# Mutating a nanobody against a RelE/StbE family toxin

The target, a type II toxin-antitoxin mRNA interferase from Desulfuromonadia: MAWKVEISNIAERQIRKLDRPIQKRILDWLDDRIDGCKDPRHFGEPLKGDRAGLWRYRIGPYRILCELQDGRLVVLALNVGHRREIYSRKIKK

The starting nanobody: QVQLQESGGGLVMTGGSLRLSCAVSGRTSLLKIVAWFRQAPGKEREFVSGMDWNDGTTYSADSVKDRFTISRDKTKNTVYLQMNSLKPEDTAVYYCAADRILDLALLRLPSGYEYWGQGTQVTVSS

Structure prediction before any mutation:
Amino acid sequence: MAWKVEISNIAERQIRKLDRPIQKRILDWLDDRIDGCKDPRHFGEPLKGDRAGLWRYRIGPYRILCELQDGRLVVLALNVGHRREIYSRKIKK
Amino acid sequence: QVQLQESGGGLVMTGGSLRLSCAVSGRTSLLKIVAWFRQAPGKEREFVSGMDWNDGTTYSADSVKDRFTISRDKTKNTVYLQMNSLKPEDTAVYYCAADRILDLALLRLPSGYEYWGQGTQVTVSS
Repeated sequence: MAWKVEISNIAERQIRKLDRPIQKRILDWLDDRIDGCKDPRHFGEPLKGDRAGLWRYRIGPYRILCELQDGRLVVLALNVGHRREIYSRKIKK
Repeated sequence: QVQLQESGGGLVMTGGSLRLSCAVSGRTSLLKIVAWFRQAPGKEREFVSGMDWNDGTTYSADSVKDRFTISRDKTKNTVYLQMNSLKPEDTAVYYCAADRILDLALLRLPSGYEYWGQGTQVTVSS
């Protein structure tokens, strides 16, 4: 069974604010590593504390915070941003 | 990783109709927009019509909005451009294009699109 990647409206707006080369880097990573994969947990790490149940991927200085929806086999990107900025705000849906 | 293949071009008389197809294949999960552009000899590539890949909202250049209709077969990854009431000024190579970001500021610009097909020639004769 293969997982698919989806991008929330909030994450999409966050990606749109990035320069085109950075948008491409992030989207290529998701397409190449996560979309179609058998185990999306392999490529990232679980978050703890207030964000328990969420997962994080690292792409250079950028982070993607995701919800892994096992019933749908979907990795849902919730937030995308620079490592400094993404940890200074609460997770948005 | 997205591949676009146009088909359906050809020679048609003024006032005639033609339907172009764009087959979309590869890694399509993140696509947000598919559009048609055209380029007449010696001119810049210009936007014709586009469709939000997810919700089906359509966008068209004013010059064609009453004559051309973009659509999608929801059982296939294929986008169509129905061209009616064709005029000689519609003669061009028509390109299918796609992107993984839908940015309204770039929607009508070639620079807003990462993926391109090879093009199909449409010739409208008098």

The site centers on a helical stretch of the target from E12 to D31, with strand residues K4 to I7 and loop residue D35 alongside. Numbering runs sequentially along each chain, not by an antibody scheme. All structures and binding changes here are computed, not measured. Each round mutates the baseline, the best design so far, which stays in place unless a variant beats it.

## Round 1: D103S

Binder D103, in CDR3, rests against target R16. True or false: the D103S variant and the baseline bind about equally?

Prediction: False; the variant binds worse. Serine hardly reaches R16, and probably gives up a useful negative charge near that arginine.

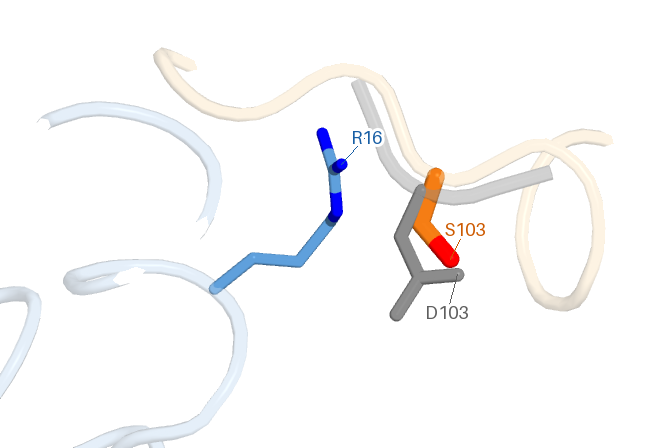
D103S beside target R16, with the old side chain gray, the new one orange and target residues blue. The close-ups each come from a single predicted structure, whose polar contacts are dashed; the description keeps to bonds found in a majority of the models.

## Round 2: R100Y

Binder R100, in CDR3, forms salt bridges with target D28 and D31, packs against L27 and hydrogen-bonds to its backbone, while lying near the like-charged K24. Does R100Y undermine what the baseline does well?

Prediction: Yes, severely. No reliable binding pose emerges. Neutral tyrosine cannot form those salt bridges, a likely cause.

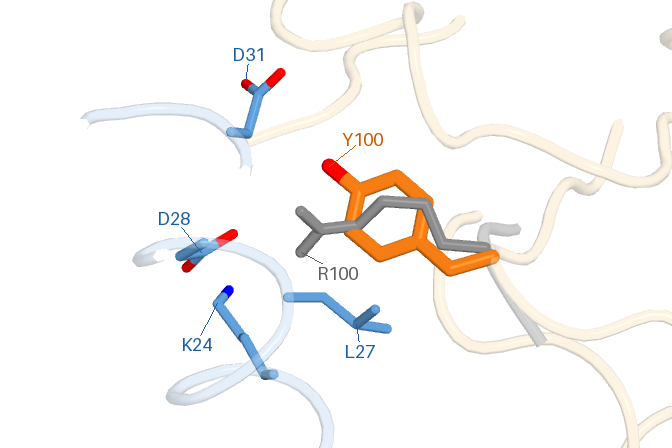
R100Y with target K24, L27, D28 and D31.

## Round 3: L30K

Binder L30, in CDR1, nestles against target V5, I7 and D31. Would L30K make the binder better?

Prediction: Probably not; it looks worse. Lysine pairs with target D35 and hydrogen-bonds to the V5 backbone, but leucine's packing disappears, as do binder S29's hydrogen bond to D35 and R100's to L27. The polar gains seem not to repay those losses.

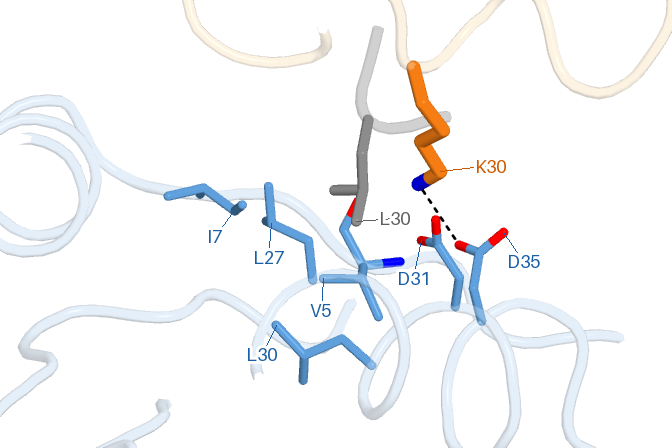
L30K with target V5, I7, D31 and D35.

## Round 4: L30Y

Tyrosine now replaces the same leucine that contacts target V5, I7 and D31. Is L30Y a help, a hindrance or neither?

Prediction: A major hindrance. The complex cannot be modelled with confidence. The rigid ring may be too bulky for the space leucine fills.

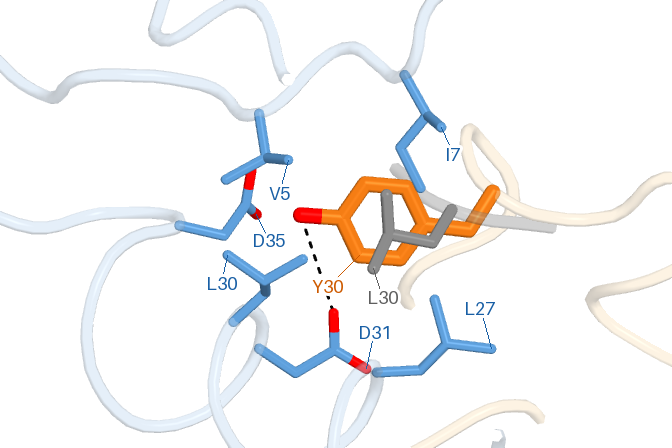
L30Y with target V5, I7, D31 and D35.

## Round 5: K32N

Binder K32, in CDR1, forms a salt bridge with target E12. True or false: K32N leaves binding about the same?

Prediction: False; binding weakens. Asparagine hydrogen-bonds to E12, and binder Q1 gains a hydrogen bond to target D32, but neutral contacts apparently cannot replace the charge pair.

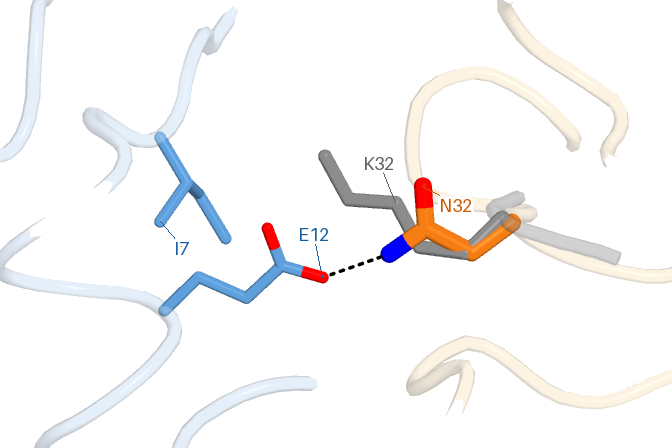
K32N with target I7 and E12.

## Round 6: R100F

Binder R100 lies against target L27 and bridges D28 and D31. Does R100F undercut the baseline's hold on the target?

Prediction: Yes, badly. As with tyrosine, no dependable pose appears. A ring could in principle pack on L27, but it offers the aspartates no opposite charge.

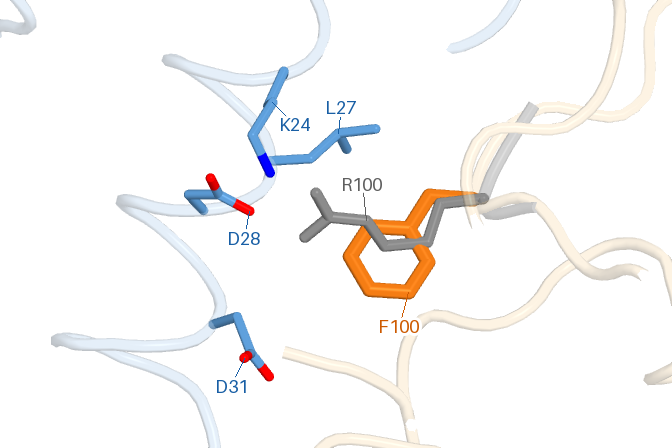
R100F with target K24, L27, D28 and D31.

## Round 7: R100K

Lysine retains the positive charge that binder R100 presents to target D28 and D31. Would R100K improve the binder?

Prediction: Probably not; it looks worse. The salt bridges and L27 packing survive, but the hydrogen bond to the L27 backbone goes, and new contacts from binder R27, S29 and E114 do not compensate. Charge seems to explain much of this position's value, with arginine's broader hydrogen-bonding group adding more.

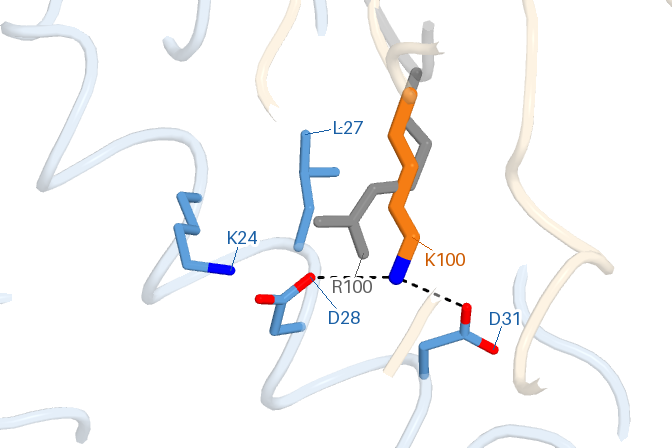
R100K with target K24, L27, D28 and D31.

## Round 8: L30H

Histidine puts a polar ring where binder L30 meets target V5, I7 and D31. What is your verdict on L30H: help, hindrance or neither?

Prediction: A hindrance. Histidine hydrogen-bonds to target D31 and D35 and leans on D35, but leaves V5 and I7, while binder S29 loses its bond to D35. All the substitutions here suggest that leucine's nonpolar fit is hard to replace.

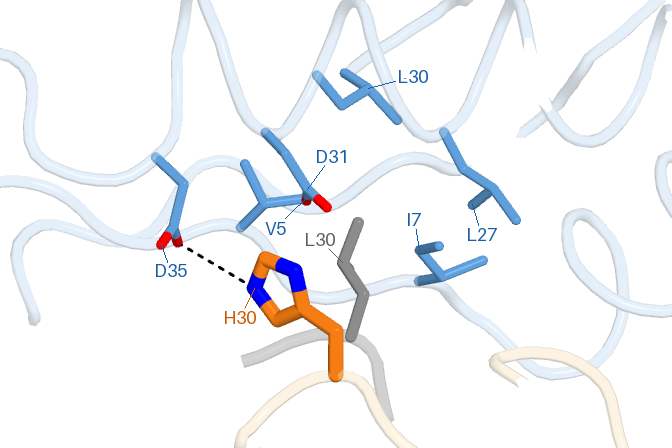
L30H with target V5, I7, D31 and D35.

## Round 9: I101L

Binder I101, in CDR3, packs against target R16 and L27. True or false: the I101L variant and the baseline bind about equally?

Prediction: True, about equally, so isoleucine stays. Leucine keeps those contacts and also reaches target I15 and Q23. Touching more residues does not by itself seem to improve the fit.

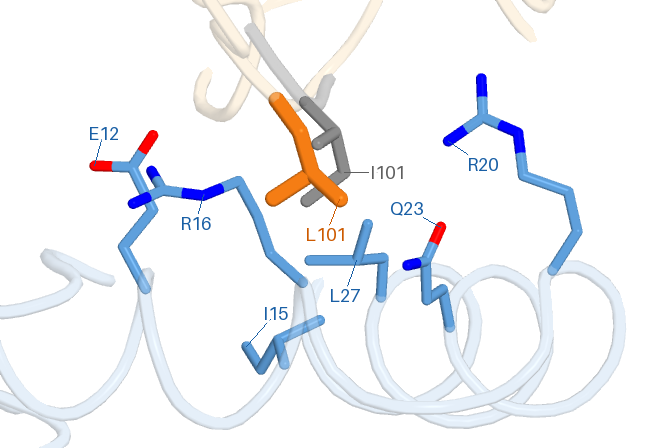
I101L with target I15, R16, Q23 and L27.

## Round 10: S29Q

Binder S29, in CDR1, hydrogen-bonds to target D35. Does S29Q undermine the baseline's interface?

Prediction: No, it builds on it, and S29Q joins the baseline. Glutamine hydrogen-bonds to the target's V5 backbone and packs against V5 and D35. Its longer, flexible side chain probably lets it engage a strand that serine cannot reach.

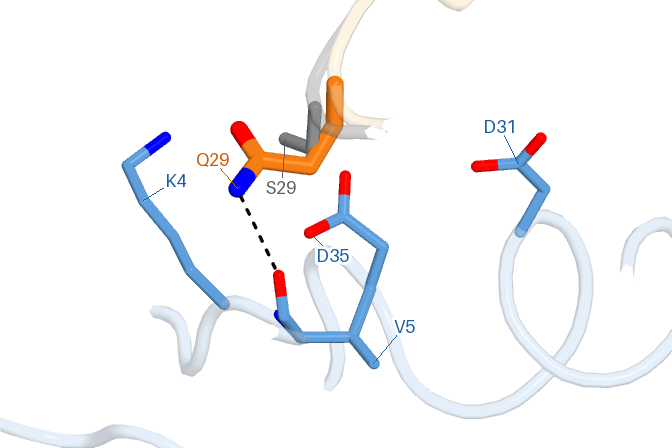
S29Q with target K4, V5, D31 and D35.

## Round 11: I101V

In the current baseline, binder I101 touches target I15, R16 and L27. Would I101V make the binder better?

Prediction: Probably, yes, and I101V is carried forward. Valine packs against target R16 and Q23, leaving I15 and L27. The contacts alone do not explain the gain, though a smaller side chain may let the loop settle closer than isoleucine or leucine allows.

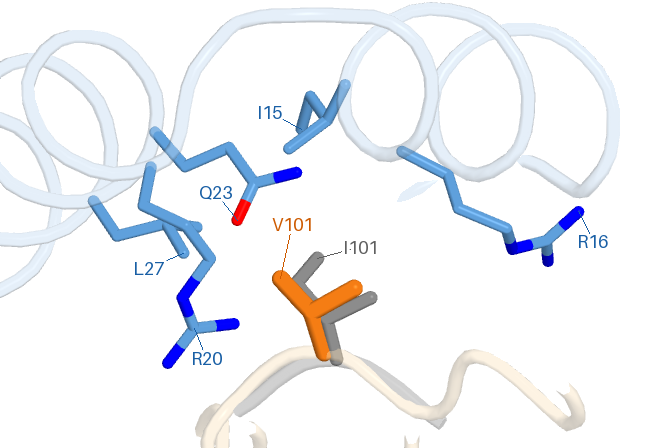
I101V with target I15, R16, Q23 and L27.

## Round 12: E114L

Binder E114, in CDR3, forms a salt bridge with target K24 but sits near the like-charged D28. Does E114L help, hinder or do neither?

Prediction: It hinders greatly. No trustworthy pose is found. Pairing with K24 probably matters more than any repulsion from D28, and leucine is ill suited to such charged surroundings.

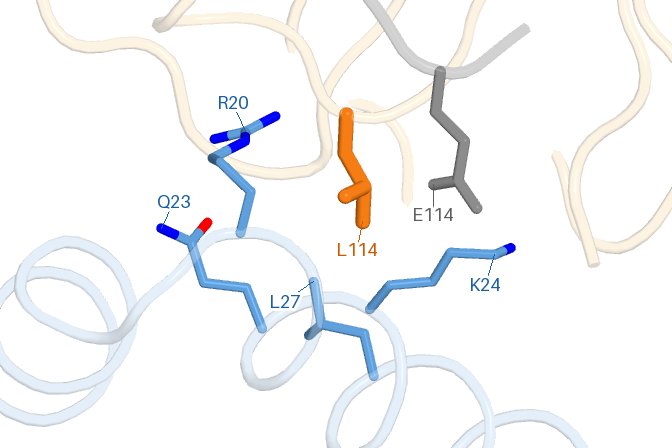
E114L with target R20, Q23, K24 and L27.

## Round 13: R27K

Binder R27, in CDR1, packs against target D31, hydrogen-bonds to its backbone and, in this baseline, forms a salt bridge with target D32. True or false: R27K leaves binding about the same?

Prediction: False; the variant binds better and becomes the baseline. Lysine gives up the D32 bridge, keeps the D31 contacts and adds a hydrogen bond to the D35 backbone. Its compact charged tip may fit better among these backbone oxygens.

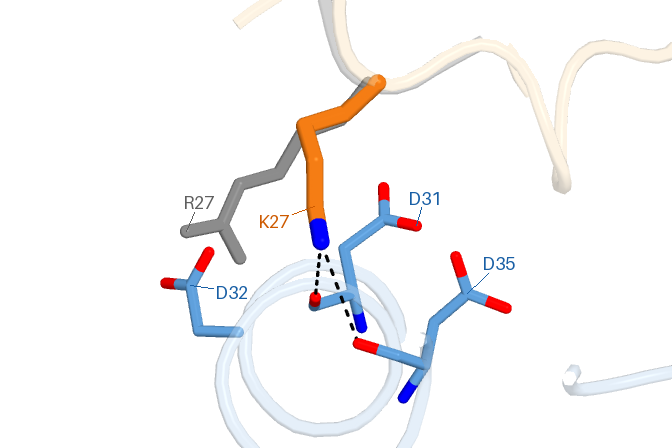
R27K with target D31, D32 and D35.

## Round 14: G112L

Binder G112, in CDR3, only grazes target R20. Does G112L weaken what the baseline does well?

Prediction: Yes, sharply. Leucine still scarcely meets R20. Binder V101 gains contacts with target E12 and R16, but the K27–D35, R100–L27 and E114–K24 bonds (binder first) are lost, and binder K32 nears the like-charged R16. Such scattered changes suggest that glycine permits a loop shape the wider interface depends on.

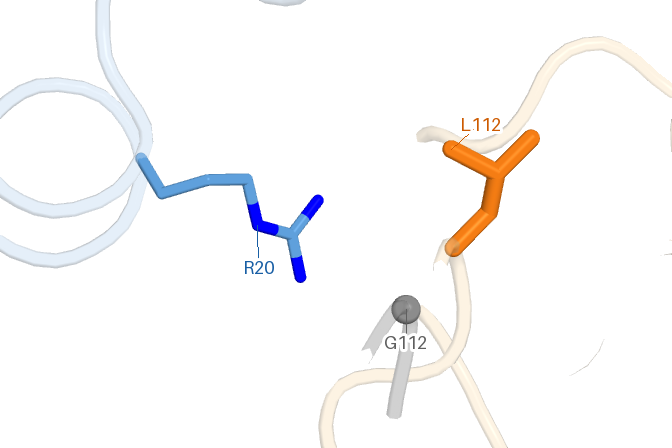
G112L beside target R20.

## Round 15: D103H

Binder D103 still rests on target R16. Would D103H improve the binder?

Prediction: Probably not; it looks far worse. Histidine packs against target R20 and hydrogen-bonds to R20 and Q23, while binder K27 loses its bond to the D35 backbone and K32 its bridge to E12. Like serine, it removes an acid from an arginine-rich area, and its bulk may also shift the binder.

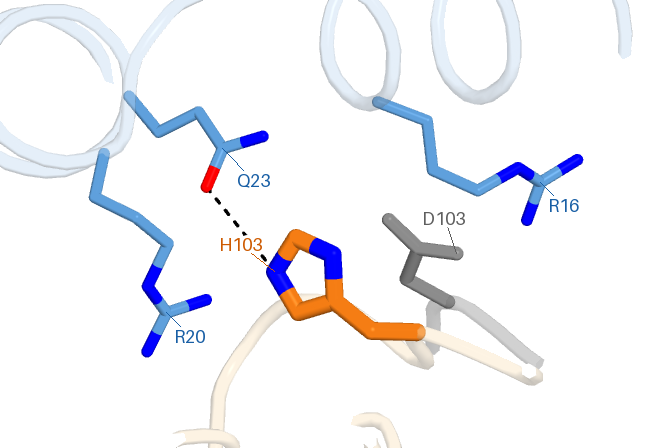
D103H with target R16, R20 and Q23.

## Round 16: N54R

Binder N54, in CDR2, makes no lasting contact with the target. Is N54R a help, a hindrance or neither?

Prediction: Neither, really, so asparagine stays. Arginine forms a salt bridge with target E12, which perhaps adds little because binder K32 already pairs with that glutamate.

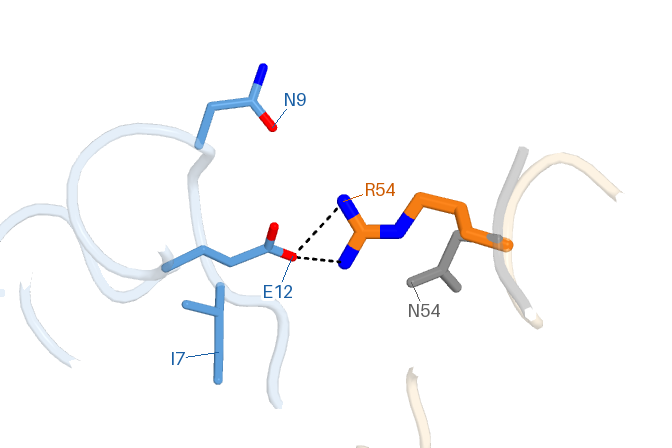
N54R with target I7, N9 and E12.

## Round 17: Q29Y

Binder Q29 now packs against target K4 and D35 and hydrogen-bonds to the V5 backbone. True or false: the Q29Y variant and the baseline bind about equally?

Prediction: False; the variant binds far worse. Its placement on the target becomes uncertain. A stiff ring probably cannot follow glutamine's path to the strand backbone, so greater size alone is not what this position favors.

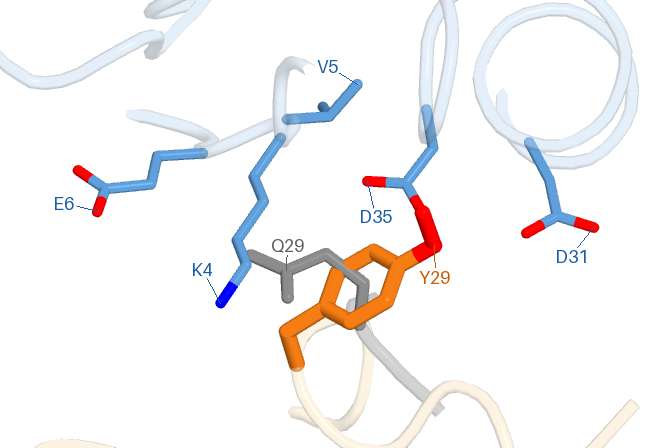
Q29Y with target K4, V5 and D35.

## The resulting design: R27K + S29Q + I101V

The best design overall has a confidently modelled interface and is predicted to bind far better than the starting nanobody.

Its sequence: QVQLQESGGGLVMTGGSLRLSCAVSGKTQLLKIVAWFRQAPGKEREFVSGMDWNDGTTYSADSVKDRFTISRDKTKNTVYLQMNSLKPEDTAVYYCAADRVLDLALLRLPSGYEYWGQGTQVTVSS

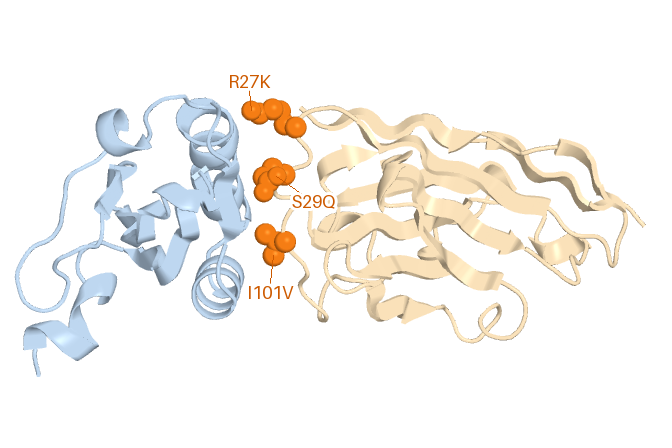
The final complex, with the target pale blue, the binder pale orange and the changed side chains as orange spheres.

## What this target wants from a binder

The predictions favor matched charges along the target's helical face: binder R100 against target D28 and D31, K32 against E12, and E114 against K24. Binder D99 also pairs with target R20, though it is never mutated. Near target R16, they favor aspartate at binder position 103 and a small nonpolar valine at 101.

In CDR1, they favor leucine at 30 to cover target V5 and I7, and flexible side chains that reach the target's backbone: glutamine at 29 for V5, and lysine at 27 for D31 and D35.

They disfavor aromatic rings at binder positions 29, 30, 100 and 103, neutral replacements for the charged anchors, and leucine in place of G112. An added polar contact appears to offer little when it duplicates an existing pairing or costs nonpolar packing.